# Recognition of MraZ by a helical minibinder

The surface that this binder covered on MraZ, a transcriptional regulator from Sphingobacterium, had two main parts. One was formed by the target's N-terminal loop and strand, with a neighboring helix and strand, and mixed hydrophobic side chains with charges and accessible backbone. The other was the C-terminal helical region and its tail, where nonpolar and acidic residues lay side by side.

Target sequence: MTQLIGEFECKLDAKGRMVLPAALKRQMPHVERDGLVVNRGFEKHLVFYPREEWDLMTAKLAKLNQFDPKVRAFVRAFTRGASELTLDAAGRVLLPKSLLEFAGITTELVLACQFNKIEVWSKQGYDDLMGDGGIEDISALAAEVMGDIDFGM

Starting binder, 65 residues in three helices: SRDLEEALAVKDAFKRLADQSPDREEILLALGIFLSAYQRTKDPALRQEIIRKGREYVARKARQQ

Structure prediction before any mutation:
């Protein structure tokens, strides 16, 4: 529910719609009812939030000290331009053109799950992000986590 | 892919175990570690090892119930 996994290559149709991958939908059992929220990432990508994760994050933001100008600036930046996405009968979502332009997405994109959210990259942007990924960093992290799972964690 | 489908099956098994166990918080923490390990590695051999360890954890905890 809140710990999404997988990477999914997708394509936009001429209207800017994409089919939500079945394996991703299965990880979000309420997505057809509740939809997603999309906003800008901090880099040249978008972020999809399951509605329940968006609601949890915005509830936490509402509890911050709104008299602090830094808190108000962050809340405004985090929520600015967010759009609700609804799945149509074919399981597609329509991505706003302004967001696609921000992320440099024309046709091919990658959905890269990051636990409670999904990063949305142009295919080229994702390949650039992953092009020189440190094999040693990944191997060291995997070895550490496998040890933690061994017995009782 | 096949690795993803296997990982999702293990995820479901963790959740079922947690729902039936007095050790729910411990099991959910182990689930988080499992999912993080799977998502952070791209190597299929390491992903299969992570999946195997996840299955073993679930089986062991289930026998302790």
């Amino acid at each position: 529910m809140t710990q999404l996994i997988g990477e999914f290559e997708c394509k936009l149709d001429a209207k800017g719609r994409m089919v939500l991958p079945a394996a991703l939908k299965r990880q979000m059992p309420h997505v057809e009812r509740d939809g997603l929220v999309v906003n800008r990432g901090f880099e040249k990508h978008l972020v999809f939030y399951p509605r329940e994760e968006w609601d949890l994050m915005t509830a936490k933001l509402a509890k911050l000290n709104q008299f602090d100008p830094k808190v108000r600036a962050f809340v405004r930046a985090f929520t600015r331009g967010a759009s609700e996405l609804t799945l149509d009968a074919a399981g597609r979502v329509l991505l706003p053109k302004s967001l696609l332009e921000f992320a440099g997405i024309t046709t091919e994109l990658v959905l890269a799950c990051q636990f409670n959210k999904i990063e949305v990259w142009s295919k080229q942007g994702y390949d650039d992000l992953m092009g020189d990924g440190g094999i040693e960093d990944i191997s060291a992290l995997a070895a550490e986590v496998m040890g933690d799972i061994d017995f009782g964690m | 892919s096949r690795d993803l489908e296997e990982a999702l099956a293990v995820k479901d098994a963790f959740k079922r175990l947690a729902d039936q166990s007095p050790d729910r918080e411990e099991i959910l923490l182990a689930l988080g570690i499992f999912l993080s390990a799977y998502q952070r590695t791209k190597d299929p051999a390491l992903r299969q090892e992570i999946i195997r360890k996840g299955r073993e954890y679930v089986a062991r905890k289930a026998r302790q119930q």

All structures and binding effects described here were predicted by computation, and none was measured. Each design made a single change to the running best, which at first was the starting binder.

## L4->K

The L4->K variant was predicted to bind the target worse and was set aside. In the binder's first helix, L4 had rested against target I5, G6 and F8; with lysine, the binder could not be placed reliably. This largely nonpolar patch probably offered little compensation for stripping water from a charged amine.

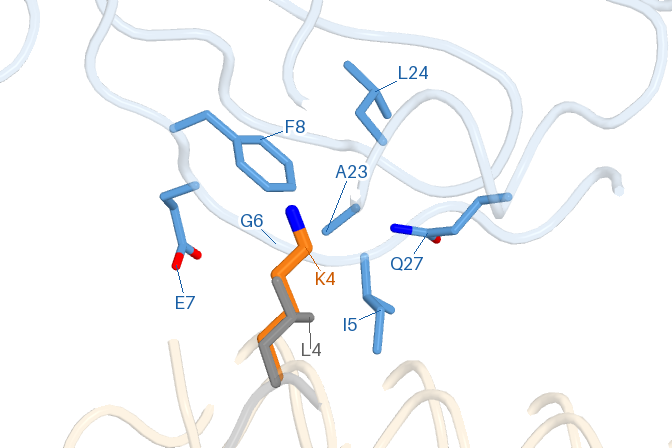
L4->K laid onto the earlier pose, with the old side chain gray, the new one orange, and target residues including I5, G6 and F8 blue. Only one of the repeated predictions is pictured each time, with dashes for its possible hydrogen bonds; the discussion ignores those that don't recur across predictions.

## R47->L

R47->L was expected to weaken the complex, so arginine stayed. From the third helix, binder R47 had formed a salt bridge with target E7, and the leucine variant had no dependable binding arrangement. Leucine cannot pair with a carboxylate, and losing that pairing was the likely cost.

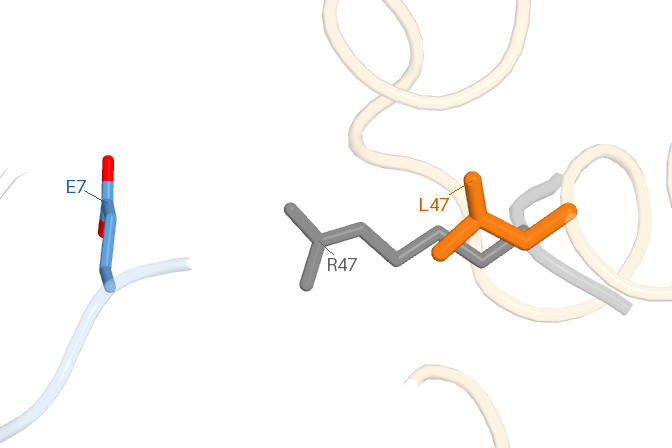
R47->L beside target E7.

## F34->W

The F34->W variant showed weaker predicted binding than the running best and was dropped. Binder F34, in the second helix, had no persistent target contact, yet tryptophan left the docking uncertain. The contacts did not explain this, although the larger ring may have disturbed the binder's own packing.

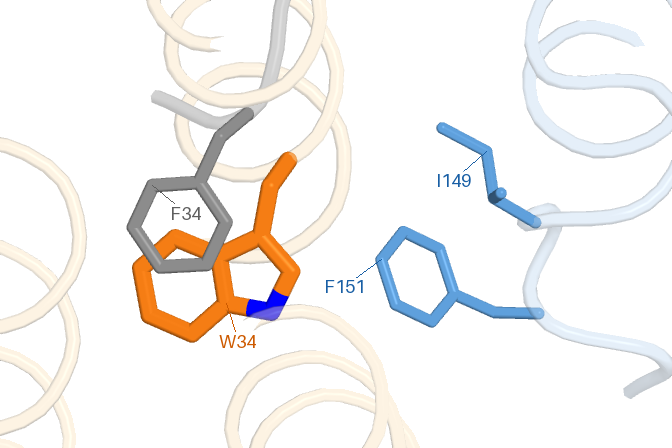
F34->W with target I149 and F151.

## R60->E

The R60->E variant bound about equally in the prediction and was not adopted. In the third helix, binder R60 had hydrogen-bonded to the backbone of target D150 and lain against F151. Glutamate made no lasting contact, but binder A30 and I33 now met target F151, perhaps offsetting the loss.

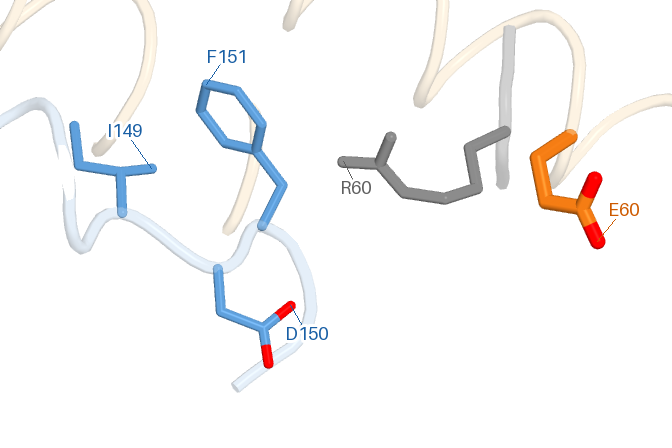
R60->E with target I149, D150 and F151.

## F34->R

F34->R was expected to loosen the complex, and phenylalanine was retained. Binder F34 had no stable target contact to lose, and the variant had no convincing placement, so the contacts gave no explanation. As tryptophan had also fared worse, this position may have depended on both the size and the nonpolar character of phenylalanine.

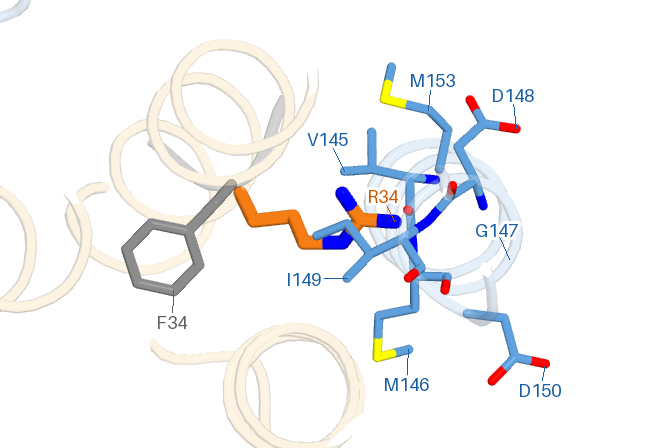
F34->R laid onto the earlier pose, with target residues including V145, D148 and I149.

## L35->Y

Weaker binding than the running best was predicted for L35->Y, which was discarded. Binder L35, in the second helix, had fitted against target Q3 and I5, whereas tyrosine gave no well-defined complex. A rigid aromatic ring was probably too bulky for this spot beside the target's N-terminal loop.

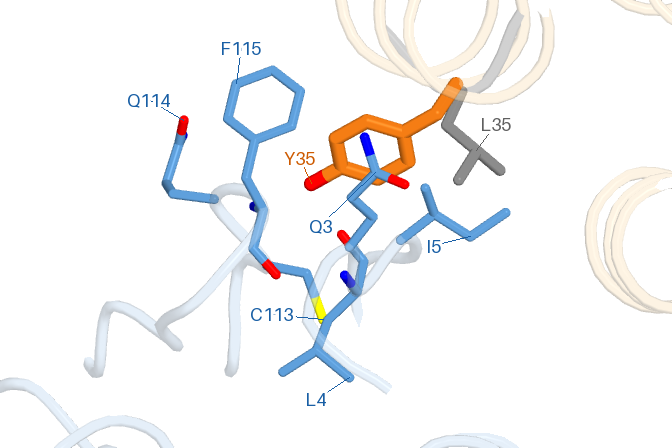
L35->Y laid onto the earlier pose, with target residues including Q3, I5 and F115.

## L46->I

The L46->I variant was modelled as binding about equally, and leucine remained. In the third helix, binder L46 had only grazed target S139, while isoleucine sat more firmly against it. Closer contact between a hydrocarbon and a small polar residue apparently added little.

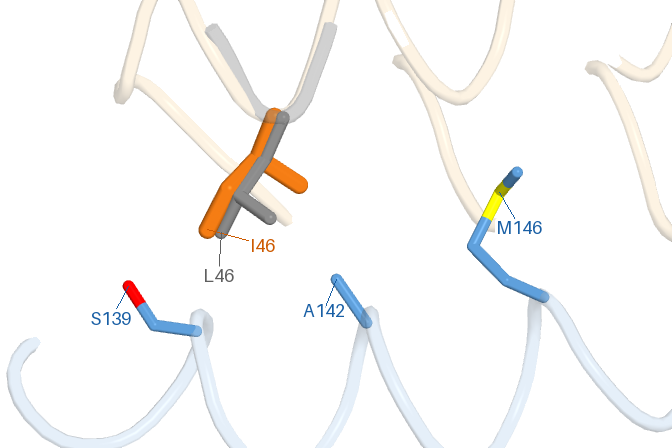
L46->I with target S139, A142 and M146.

## I33->R

I33->R was expected to strengthen the complex, and this design became the running best. In the second helix, binder I33 had packed against target V145 and I149; arginine only brushed target D148 and F151. Elsewhere, binder R40 gained a salt bridge with target E144, and binder L46 settled against target A142. A positive charge may have suited this acidic stretch and favored a better seating of the target's C-terminal helix, even though R33 formed no salt bridge itself.

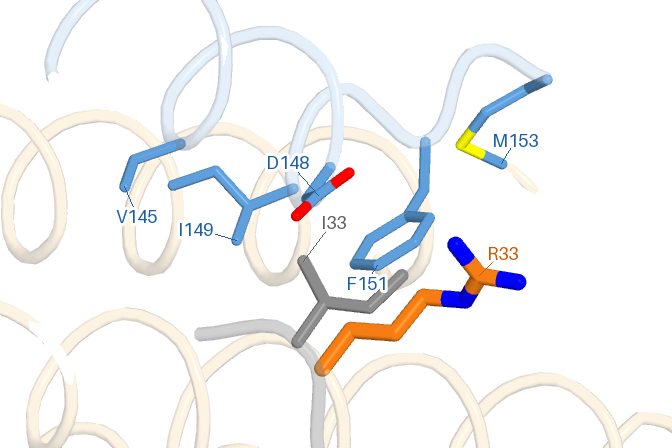
I33->R with target residues including V145, D148, I149 and F151.

## K53->W

The K53->W variant showed weaker computed binding than the running best and was not kept. Binder K53, in the third helix, had lain along target M146 and I149; with tryptophan, no trustworthy pose emerged. Lysine can lend its flexible carbon chain to a hydrophobic surface while its amine stays in water, a fit that a broad indole probably could not reproduce.

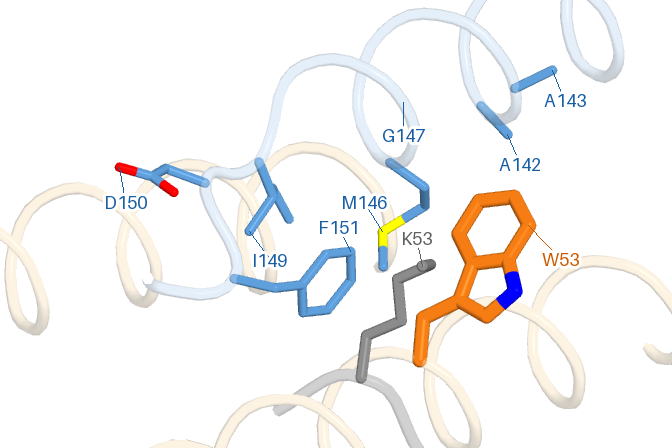
K53->W with target residues including M146, I149 and F151.

## Q39->R

The Q39->R variant was predicted to bind worse, so glutamine stayed. From the second helix, binder Q39 had touched target I5 and hydrogen-bonded to target E7 and the backbone of G6 and C113. Arginine left the binding mode unresolved. Glutamine's amide both donates and accepts hydrogen bonds, whereas the longer arginine side chain only donates, which plausibly outweighed any attraction to target E7.

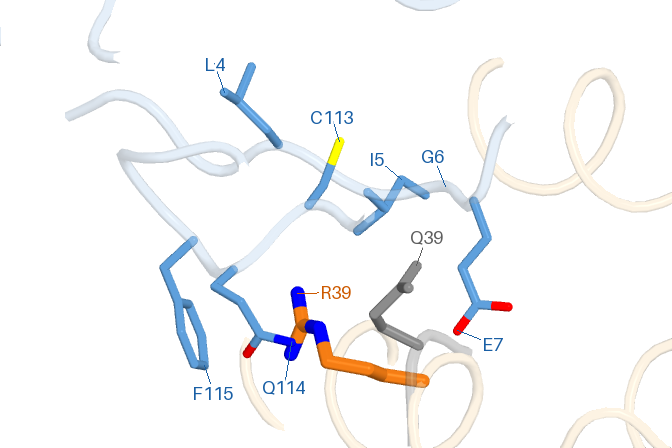
Q39->R with target residues including I5, G6, E7 and C113.

## R33->K

R33->K was expected to leave the strength of the complex about unchanged, and arginine was retained. Binder R33 had skimmed target D148 and F151, while lysine leaned on F151. The similar outcomes suggested that the advantage over isoleucine came from a long, positive side chain, with no special need for arginine's guanidinium group.

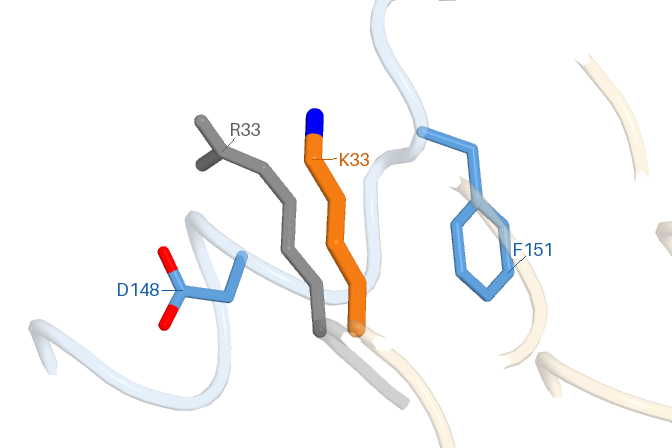
R33->K with target D148 and F151.

## F34->R alongside R33

Far weaker binding than the running best was predicted for F34->R in the binder carrying R33, and the change was rejected. Binder F34 now made glancing contact with target I149, and arginine again gave no reliable placement. So light a contact hardly explained so large a loss, which again suggested a role for phenylalanine in the binder's own packing.

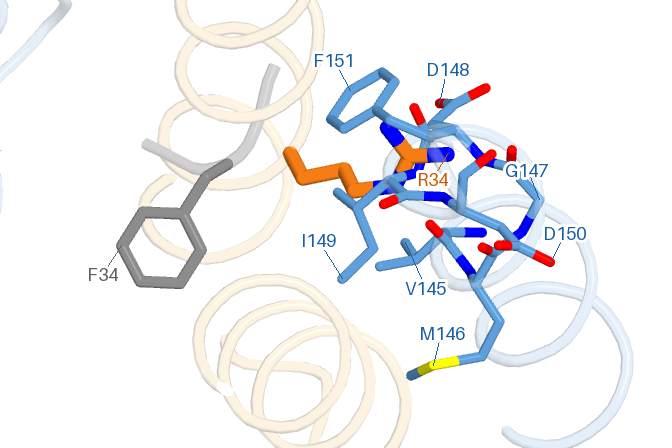
F34->R laid onto the earlier pose, with target residues including D148, I149 and F151.

## L46->V

The L46->V variant was computed to bind about equally and was not carried forward. Binder L46 had rested on target A142, which the shorter valine scarcely reached. With isoleucine also tolerated earlier, the exact shape of this aliphatic side chain seemed to matter little.

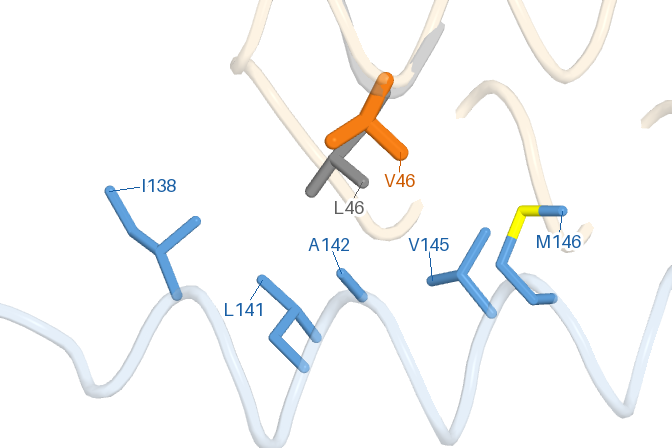
L46->V with target residues including L141, A142 and M146.

## L35->W

L35->W was expected to weaken the complex greatly, and leucine stayed. Binder L35 had nestled against target Q3 and I5, but the tryptophan variant could not be docked with confidence. Together with the tyrosine result, this implied a confined site that accepted leucine and had little room for large rings.

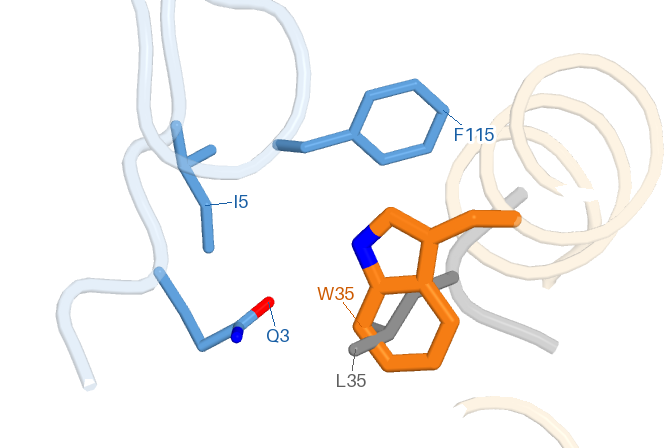
L35->W with target Q3, I5 and F115.

## L4->I

The L4->I variant showed stronger predicted binding than the running best and replaced it, carrying R33 along. Isoleucine kept leucine's contacts with target I5 and F8 but gave up G6, while binder L8 gained contact with target A23. Branching nearer the backbone may have let the first helix sit more snugly. Unlike lysine, isoleucine altered the shape while keeping the patch nonpolar.

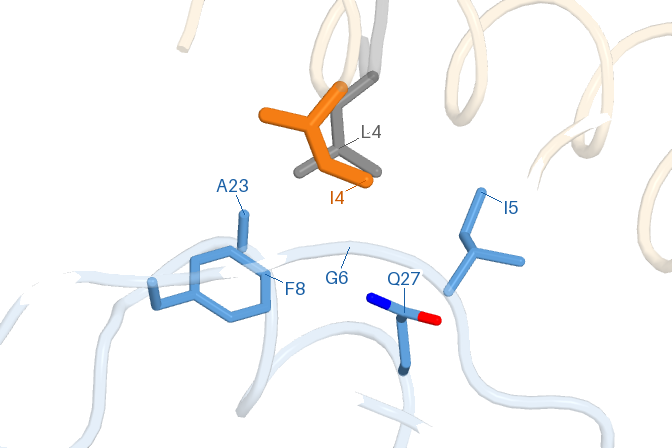
L4->I with target residues including I5, G6, F8 and A23.

## L8->R

The L8->R variant was predicted to bind far worse and was discarded. One helical turn from binder I4, L8 had sat among target I5, A23 and Q27; arginine yielded no credible bound arrangement. It probably forced a charge into hydrophobic packing, and nearby target R26 may have added repulsion.

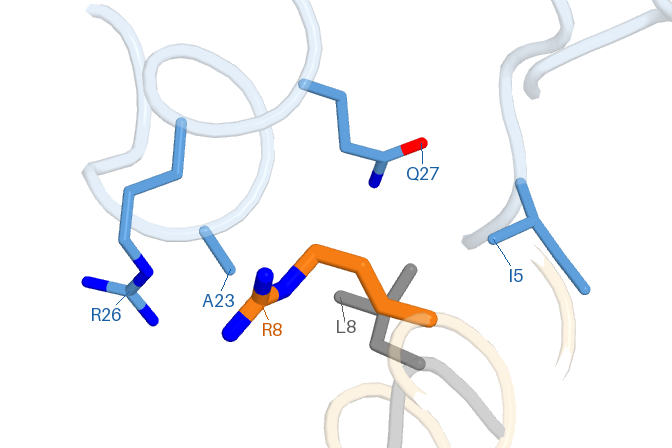
L8->R with target I5, A23, R26 and Q27.

## K15->L

K15->L was expected to strengthen the complex greatly, and it joined I4 and R33 in the running best. Neither lysine nor leucine at this first-helix position made sustained contact with the target, so direct contacts did not explain the gain. Elsewhere, binder K11 gained a hydrogen bond and packing with target T2, and binder T41 came against target L141. Leucine favors helices and nonpolar packing, and may have steadied the binder in a shape that presented these residues better.

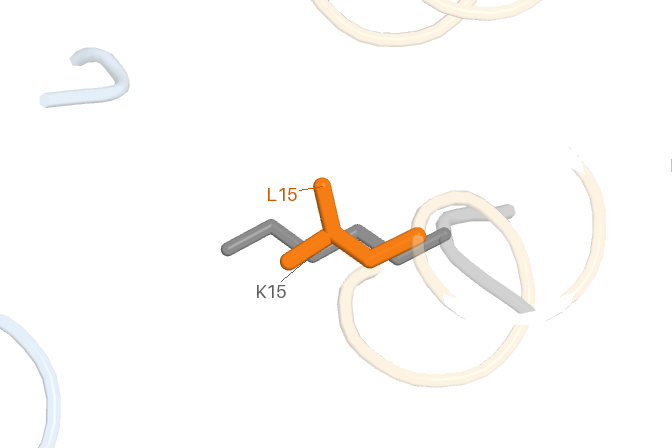
K15->L, with no target residue near enough to be drawn.

## E5->K

The E5->K variant showed weaker modelled binding than the running best and was not kept. In the first helix, binder E5 had formed a salt bridge with target R26. Lysine found no steady partner, and the distant contact between binder R60 and target M153 also disappeared. Replacing an attractive pair with like charges was the most plausible cause of the decline.

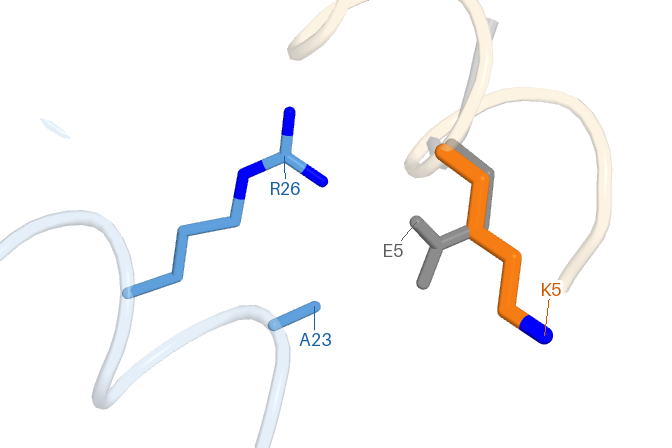
E5->K with target A23 and R26.

## The resulting complex

The best design overall combined I33->R, L4->I and K15->L. It was predicted to bind far better than the starting binder, and its interface was modelled with confidence.

Final binder: SRDIEEALAVKDAFLRLADQSPDREEILLALGRFLSAYQRTKDPALRQEIIRKGREYVARKARQQ

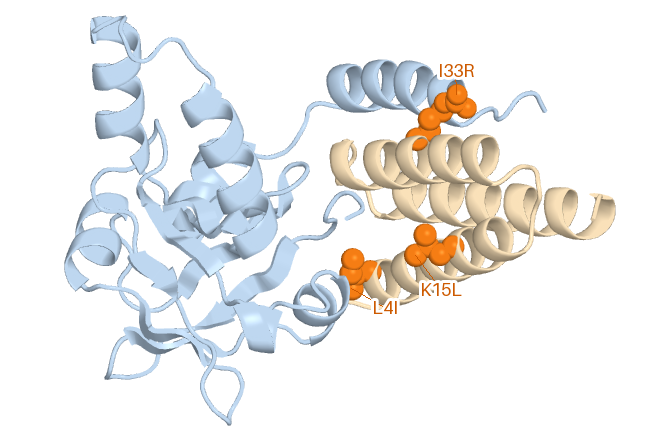
The whole final complex, with the target pale blue, the binder pale orange and the side chains that differ from the start as orange spheres.

## What MraZ wanted from a binder

The predictions favored closely fitted aliphatic side chains around target I5, with isoleucine at binder position 4 and leucine at 8 and 35. Positive charges at 4 or 8 and large aromatic rings at 35 were disfavored. Beside this patch they favored matched polar partners: binder Q39 for target E7 and the backbone of G6 and C113, binder R47 for target E7, and binder E5 for target R26. The replacement tried at each of these positions lowered predicted binding.

Along the target's C-terminal region, the predictions favored arginine or lysine at binder position 33, and lysine over tryptophan at 53, against target M146 and I149. In the final model, binder R40 also paired with target E144 and D148, though that position was never varied. Binder position 46 tolerated other branched aliphatic residues, and position 60 tolerated a reversal of charge.

Positions with little or no target contact mattered as well, possibly through the binder's own fold. There the predictions favored keeping phenylalanine at binder position 34, avoiding both tryptophan and arginine, and strongly favored leucine over lysine at 15.